An aspartate sits in a tight loop between two strands, with a proline on one side and an arginine on the other. It belongs to our target, a putative Se/S carrier protein-like domain-containing protein from Eubacteriales, and the sequence here may be just one domain.

Target: MEYYYAGVEIRSHAFILERRLKDEGIKCEITYMPRELMTDLCNLGVRFQHENLRKAIDIIRHLGLPGCKLYKEVVTPDRLYYYDIHV

Starting antibody Fv: VH: QVQLVQSGAEVKKPGSSVKVSCKASGGYISYSLISWVRQAPGQGLEWMGWIMPAYGTTNYAQKFQGRVIITADESSNTAYMELNSLKSEDTAVYYCAKNSPVRVGSVIILDFSILQIWGQGTMVTVSS VL: DIVLTQTPLSLPVSLGDQASISCRSSQSVVDSDGNIYLHWYLQKPGQSPKLLIYKASNRESGVPDRFSGSGSGTDFTLKISRVEAEDLGVYFCSQYNDDERYTFGAGTKLELK

Predicted starting complex, target first:
Amino acid sequence: MEYYYAGVEIRSHAFILERRLKDEGIKCEITYMPRELMTDLCNLGVRFQHENLRKAIDIIRHLGLPGCKLYKEVVTPDRLYYYDIHV
Amino acid sequence: QVQLVQSGAEVKKPGSSVKVSCKASGGYISYSLISWVRQAPGQGLEWMGWIMPAYGTTNYAQKFQGRVIITADESSNTAYMELNSLKSEDTAVYYCAKNSPVRVGSVIILDFSILQIWGQGTMVTVSS
Amino acid sequence: DIVLTQTPLSLPVSLGDQASISCRSSQSVVDSDGNIYLHWYLQKPGQSPKLLIYKASNRESGVPDRFSGSGSGTDFTLKISRVEAEDLGVYFCSQYNDDERYTFGAGTKLELK
Repeated sequence: MEYYYAGVEIRSHAFILERRLKDEGIKCEITYMPRELMTDLCNLGVRFQHENLRKAIDIIRHLGLPGCKLYKEVVTPDRLYYYDIHV
Repeated sequence: QVQLVQSGAEVKKPGSSVKVSCKASGGYISYSLISWVRQAPGQGLEWMGWIMPAYGTTNYAQKFQGRVIITADESSNTAYMELNSLKSEDTAVYYCAKNSPVRVGSVIILDFSILQIWGQGTMVTVSS
Repeated sequence: DIVLTQTPLSLPVSLGDQASISCRSSQSVVDSDGNIYLHWYLQKPGQSPKLLIYKASNRESGVPDRFSGSGSGTDFTLKISRVEAEDLGVYFCSQYNDDERYTFGAGTKLELK
């Protein structure tokens, strides 16, 4: 199972992004960010699944929220991976 | 520096419960794997279970299934272990421990197999 | 569950001796990609366990080079080339490969003769 996390610098921007994604029919939720090594980001972000990735990228680019970063999460039995996705 | 600070020693009667806290500083628990490990006097290490707070998922050692409840509060950056129906055999030092993430290029990795950061331990004594 | 068998359970030494500690697993702790899930911890008297060697052979930061780990599959060894007083304590091996569960060896107490 693979999830994507959009991180933001400002807390209110997480809610703006979530709302816009939902308005476009994308299932997503506000979540705590895996931010121990993502120190430039607010502790809240938006999580969504792979099936919505292309549409979500387009929305993120259109909104132009400052410092918005996208990560792909991969979970295995023994590890968590977070891959930077350039937006 | 990531640190785990545990609650103080407790003395309990058989049949009662204990809840030990483990507060992190210098790092976040949300996407960590927080394990609880105990050590009876003069004995070895015994893993009890873990929690991944961001997902709310837990895994318990079979021996403790039904008696242990591991929880976390992300807003206070604190994990908890509650052990119910205490017996004298539960007298032990209880440790929390977590992994630490590393960045390798554009990838952040959390290796669940490595317990890199340990709390100071909490002595729980069960006696009548 | 994977059983880790440590030998010896007690290892009396003199300072300056070479010491060798074995950990044998009931199943391989190396996955199909070659990842090794066998680690070593040292617990000094009155202290919490501390990570010493990870993935069989890698020293944790701050661990002196007199410590070395080796092994593969089911048989693993921790060696200390010249035992110092600060090395005394209990050594545990651990694994976390199977069923997402930790197991520990029973420990090897390194102590003065």

That aspartate is D78. Target residues carry no prefix, while H: and L: mark the binder's heavy and light chains, each numbered sequentially. Every structure and outcome you meet here is a model's prediction, and none comes from an experiment. We compare each variant with the parent sequence, the best design so far. For now that is the starting Fv, which the model cannot place reliably on the target.

## Variant 1: an isomer and a charge

We begin with H:I108L/L:Y96K, in CDR-H3 and CDR-L3, where neither old residue has a known partner. The pair comes out behind in the prediction. Placement remains uncertain, so contacts offer no explanation.

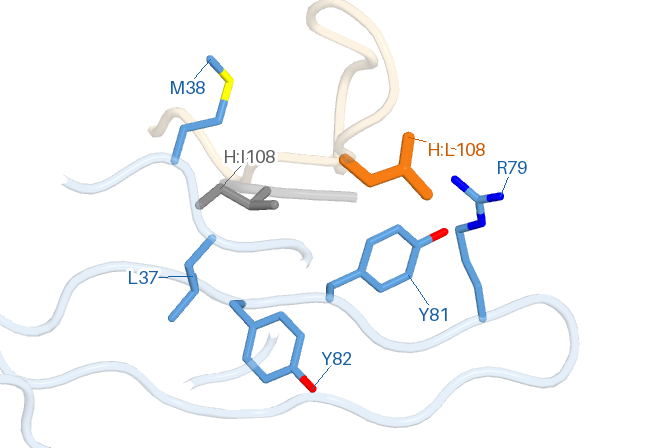
H:I108L is shown near target L37, Y81 and Y82, with the old side chain gray, the new one orange and target residues blue. In every panel, a dashed line is a polar contact in that particular model; the text goes by what most predictions agree on, which may be fewer bonds.

## Variant 2: glycine in CDR-H3

H:S106G removes the side chain of a serine with no established contacts. This is predicted to be damaging. Glycine loosens a backbone, but no dependable binding mode appears.

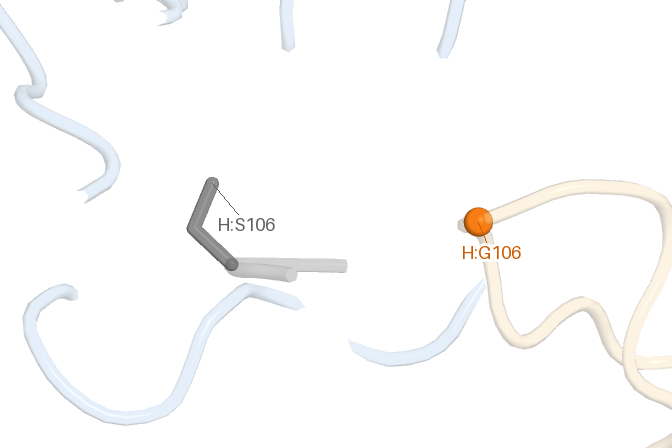
H:S106G is shown with the old binder laid onto the new pose and no target residue close enough to draw.

## Variant 3: two heavy-chain loops

H:Y28K/H:S100N/H:R103D/H:F112Y changes CDR-H1 and CDR-H3, again without known contacts. The set comes out behind in the prediction. With the pose unresolved, we cannot single out the charge reversal or any other substitution.

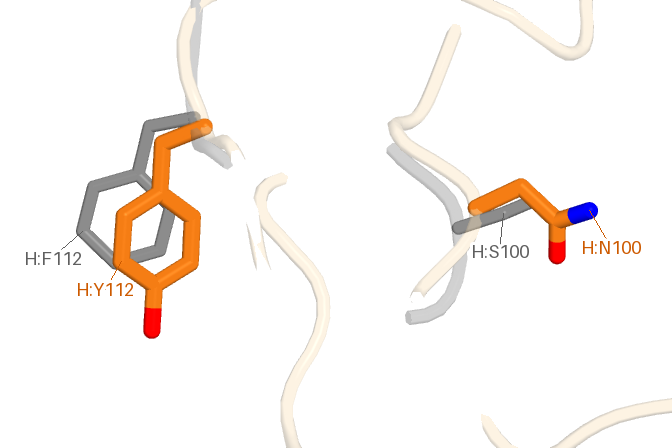
H:F112Y and H:S100N are shown with the old binder laid onto the new pose and no target residue within drawing range.

## Variant 4: aspartate and asparagine

H:G27D/H:S113N enlarges two small residues in those same loops, neither with an assigned partner. The change is predicted to be damaging, and there is still no trustworthy interface to tell us why.

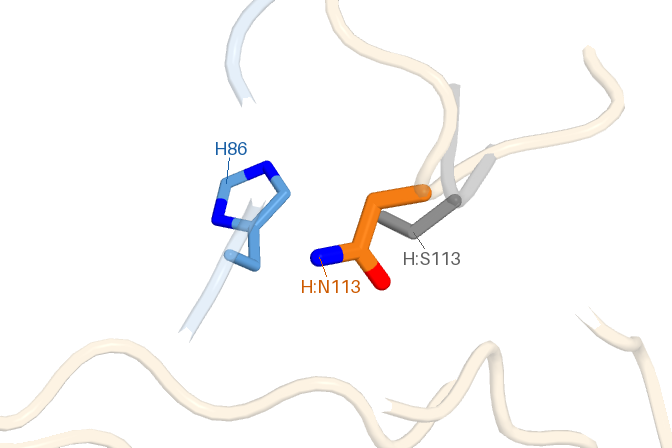
H:S113N is shown near target H86, with the old binder laid onto the new pose.

## Variant 5: lysine in CDR-L3

Now take L:Y96K alone, replacing a tyrosine whose contacts are unknown. In the prediction, it comes out behind. Trading the ring for a positive charge leaves the antibody without a settled position.

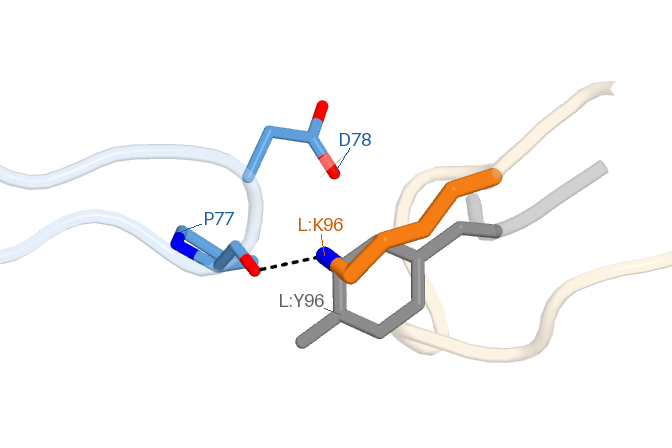
L:Y96K is shown near target P77 and D78.

## Variant 6: along CDR-H3

H:S106G/H:I108L/H:L110F/H:F112Y reworks alternate positions in the long loop, none yet with a defined partner. Together they are predicted to be damaging. The complex stays uncertain, and we keep the starting sequence.

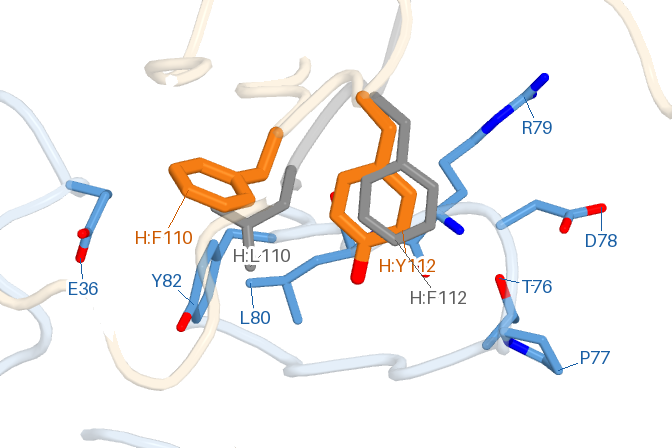
H:F112Y and H:L110F are shown near target E36, D78, L80 and Y82, with the old binder laid onto the new pose.

## Variant 7: arginines and a tryptophan

H:Y31R/H:L33R/H:F112W alters two CDR-H1 residues and one in CDR-H3, all without established contacts. The combination comes out ahead in the prediction and becomes the parent sequence.

Now we have an interface to read. H:R31 hydrogen-bonds to Y5 and Y82, forms a salt bridge with E73, lies against P34, E36, L80 and Y82, and makes a backbone hydrogen bond to E36. H:R33 bonds to the backbone of P77. H:W112 covers V75, D78, R79 and L80, pairing its backbone with that of D78. Arginine's reach and tryptophan's broad ring plausibly fix the pose, though we cannot divide the credit.

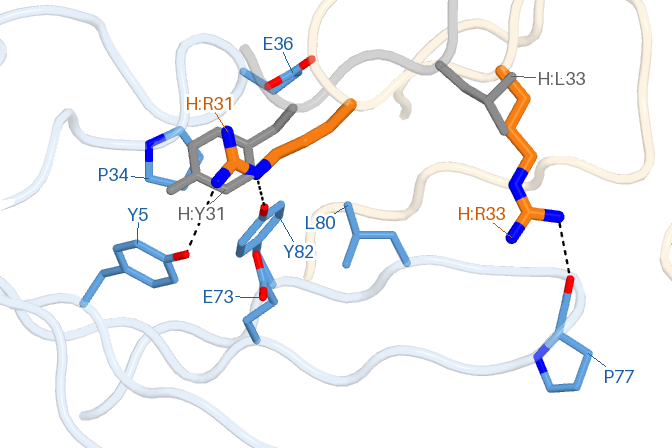
H:Y31R and H:L33R are shown with target Y5, E36, E73, P77 and Y82.

## Variant 8: the rings around D78

H:W112E/L:Y37I/L:Y96F changes that tryptophan and two tyrosines that rest against D78. L:Y37, in CDR-L1, also hydrogen-bonds to D78, and L:Y96 to the P77 backbone.

The prediction puts this variant far behind, and the reliable pose disappears. Both hydroxyls are gone and an acid replaces the large ring beside D78, so lost bonds, lost packing and repulsion could all contribute.

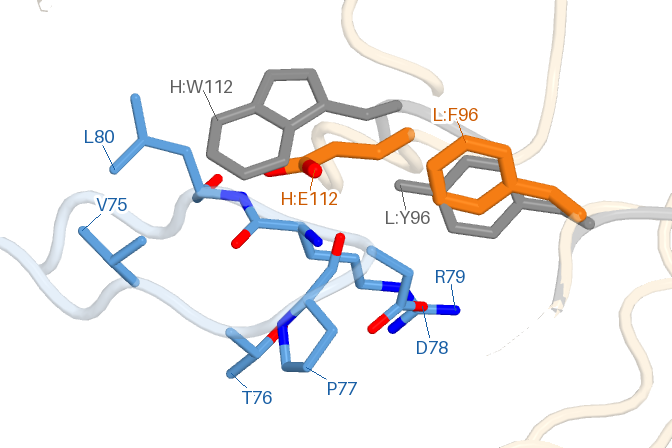
H:W112E and L:Y96F are shown near target V75 through L80, with the variant laid onto the earlier design's pose.

## Variant 9: moving a branch

H:L110I changes a CDR-H3 leucine that contacts E36, L80 and Y82 and pairs its backbone with L80. The substitution is predicted to be advantageous, so we carry it forward.

Isoleucine keeps the backbone bond but here packs only against L80, while H:Y28 gains a hydrogen bond to R35. Since local packing does not grow, a likelier reason is that beta-branched isoleucine suits an extended strand.

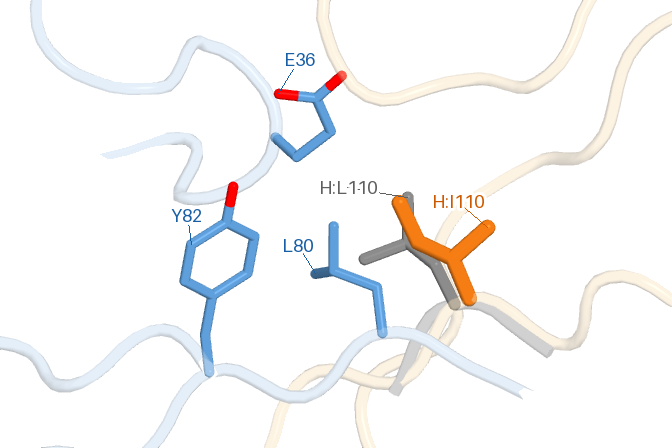
H:L110I is shown with target E36, L80 and Y82.

## Variant 10: two light touches

In H:R33G/L:N35L, the old arginine now only grazes T76 and P77, and the CDR-L1 asparagine just brushes D78 and R79. The pair is predicted to be severely damaging.

The model can no longer place the antibody with confidence, which such faint contacts hardly explain. Perhaps glycine unsettles CDR-H1, or leucine sits poorly beside charged residues.

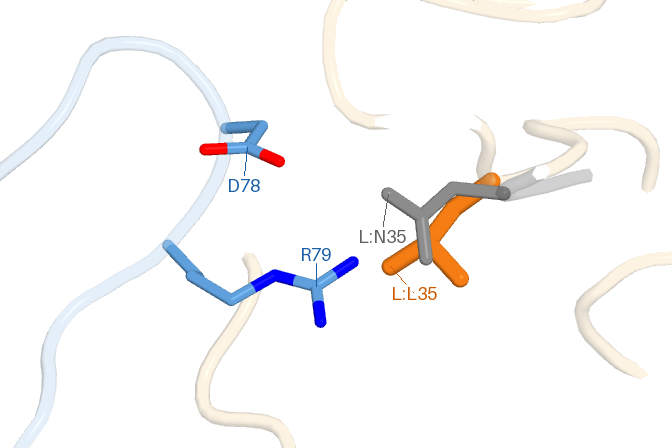
L:N35L is shown near target D78 and R79, with the variant laid onto the earlier design's pose.

## Variant 11: leucine and aspartate

H:I108L/L:N35D revisits that asparagine, along with an isoleucine that lies against L37 and Y82 and pairs with the Y82 backbone. This variant comes out ahead in the prediction and is our new parent sequence.

H:L108 keeps those contacts and adds E36. L:D35 forms a salt bridge with R79, although it also sits near the like-charged D78. Elsewhere, H:R31 regains its bond to Y82 and escapes the nearby positive charge of R47, while H:Y28 loses its bond to R35 and H:M52 its packing on V75. The salt bridge and wider packing may both help. H:I108L appeared in unsuccessful variants too, so context probably matters.

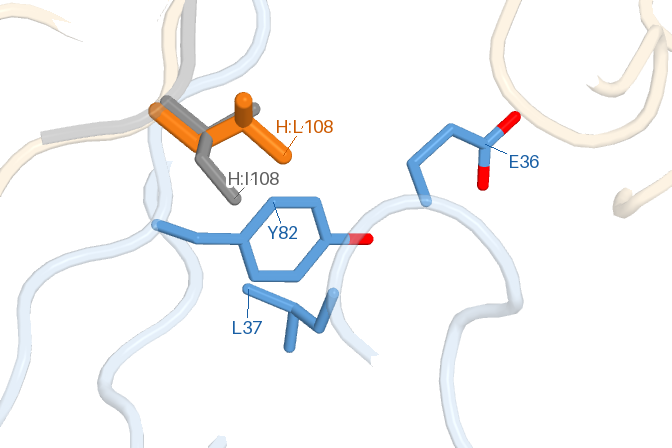
H:I108L is shown with target E36, L37 and Y82.

## Variant 12: two smaller side chains

H:Y28N/H:S106A replaces a tyrosine resting on R35 and E36, and a serine that touches D84 and shares a backbone hydrogen bond with it. Here the prediction leaves the variant well behind its parent sequence.

The pose shifts. H:N28 bonds to the M33 backbone, H:A106 keeps only the backbone bond, and H:R31 loses its hold on E36 and L80. The tyrosine ring may have been bracing CDR-H1 against the helix, though alanine could share responsibility.

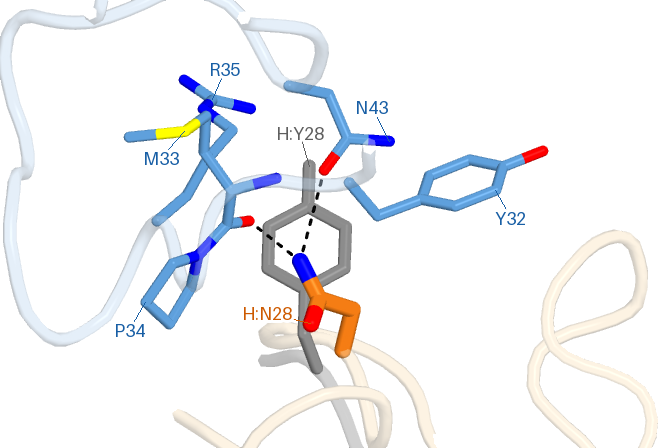
H:Y28N is shown near target M33, P34 and R35, with the old binder laid onto the new pose.

## Variant 13: histidine in CDR-H1

H:R31H replaces the arginine that bonds to Y5, Y82 and E36 and also lies against P34 and L80. This single substitution is predicted to be strongly damaging.

Histidine still bonds to Y5, packs against Y5 and P34, and finds the Y32 backbone. But it loses E36, L80 and Y82, the pose moves, and H:D111 stops packing against R79. A short, mostly neutral ring apparently cannot span the site as arginine does.

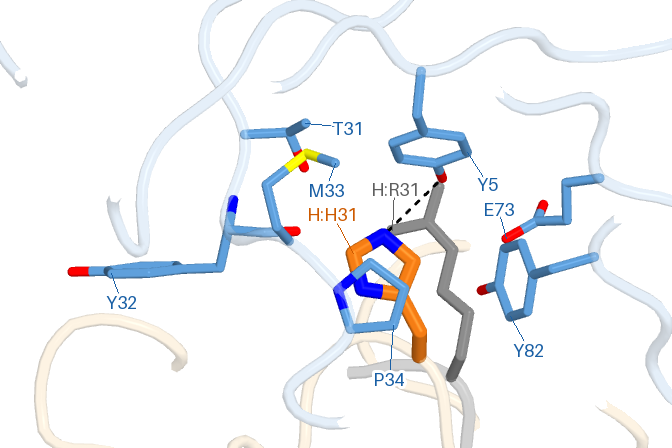
H:R31H is shown near target Y5, Y32, P34 and Y82, with the old binder laid onto the new pose.

## Variant 14: three loops at once

Consider H:M52I/H:T57S/H:S106G/L:Y96K. In CDR-H2, H:M52 skims L80 and H:T57 has no lasting contact. H:S106 meets D84, while L:Y96 rests on D78 and bonds to the P77 backbone. The set is predicted to be advantageous, and we adopt it.

Neither new CDR-H2 residue holds the target steadily, and H:G106 keeps the backbone bond to D84. L:K96 gives up the P77 bond but stays against D78, where L:E100 joins it, and H:Y55 loses a hydrogen bond to E73. Lysine may suit the acidic neighbor, but no substitution is isolated here. Notice that H:S106G and L:Y96K each came out behind alone, before there was a settled pose.

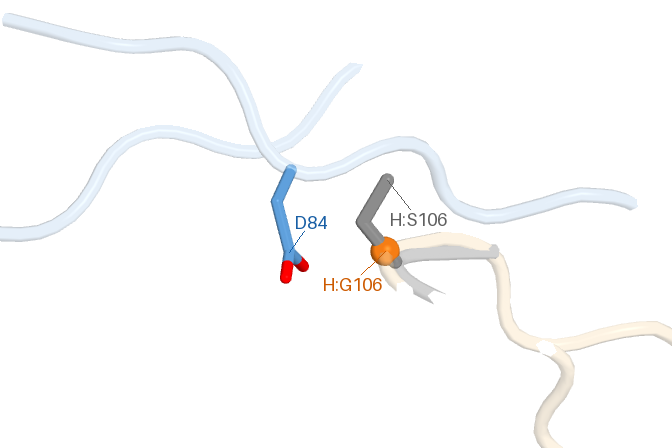
H:S106G is shown with target D84.

## Variant 15: starting residues revisited

H:R31Y/H:G106S/H:W112F restores three original residues. It removes the arginine spanning Y5, E36 and Y82, the glycine paired with D84, and the tryptophan covering V75 and P77 through L80. The result comes out far behind in the prediction.

No reliable pose survives. Serine was compatible with this interface earlier, so suspicion falls on losing the arginine, the tryptophan or both.

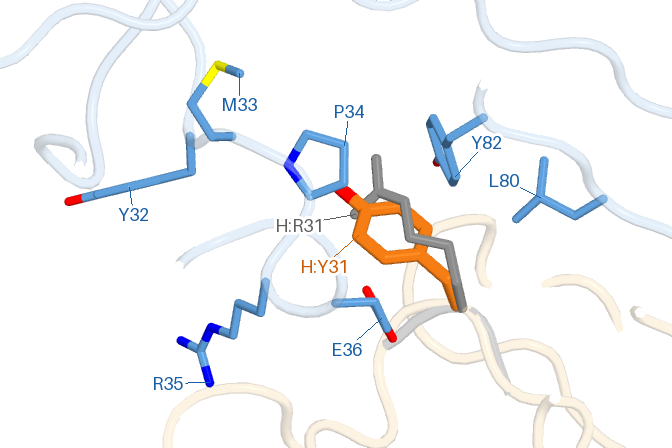
H:R31Y is shown near target P34, E36, L80 and Y82, with the variant laid onto the earlier design's pose.

## What the target asks for

The best design is variant 14, which includes the substitutions from variants 7, 9 and 11. It comes out far ahead of the start in the prediction, with a confidently modelled interface.

Final Fv: VH: QVQLVQSGAEVKKPGSSVKVSCKASGGYISRSRISWVRQAPGQGLEWMGWIIPAYGSTNYAQKFQGRVIITADESSNTAYMELNSLKSEDTAVYYCAKNSPVRVGGVLIIDWSILQIWGQGTMVTVSS VL: DIVLTQTPLSLPVSLGDQASISCRSSQSVVDSDGDIYLHWYLQKPGQSPKLLIYKASNRESGVPDRFSGSGSGTDFTLKISRVEAEDLGVYFCSQKNDDERYTFGAGTKLELK

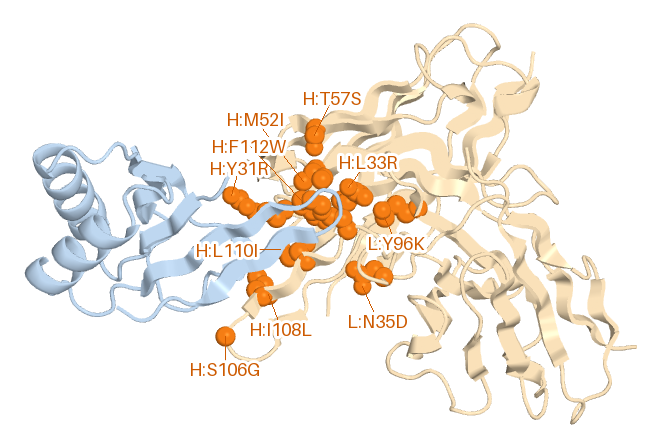
The final complex is shown with the target pale blue, the binder pale orange and side chains that differ from the start as orange spheres.

The predictions favor a CDR-H3 that runs along the target's strand, with the backbones of H:G106, H:L108, H:I110 and H:W112 bonding to D84, Y82, L80 and D78. Aliphatic side chains suit its middle: H:L108 and H:I110 lie against E36 and Y82, H:V107 against Y83, and H:I109 against Y81. At its end, the large ring of H:W112 covers the P77 loop.

In CDR-H1, the clearest preference is for the long, hydrogen-bonding H:R31, reaching Y5, E36 and Y82. The aromatic H:Y28 rests on R35 and E36, and H:R33 bonds to the P77 backbone. The favored design also matches the target's charges, with H:R103 at D84, L:D35 and H:D111 at R79, and L:Y37 and L:K96 against D78.

Above all, the predictions argue against replacing H:R31 with a ring. On evidence from combined substitutions, they also discourage shrinking H:Y28, H:R33 or H:W112, putting leucine in place of L:D35, and exchanging the rings and hydroxyls around D78 for acidic or nonpolar groups.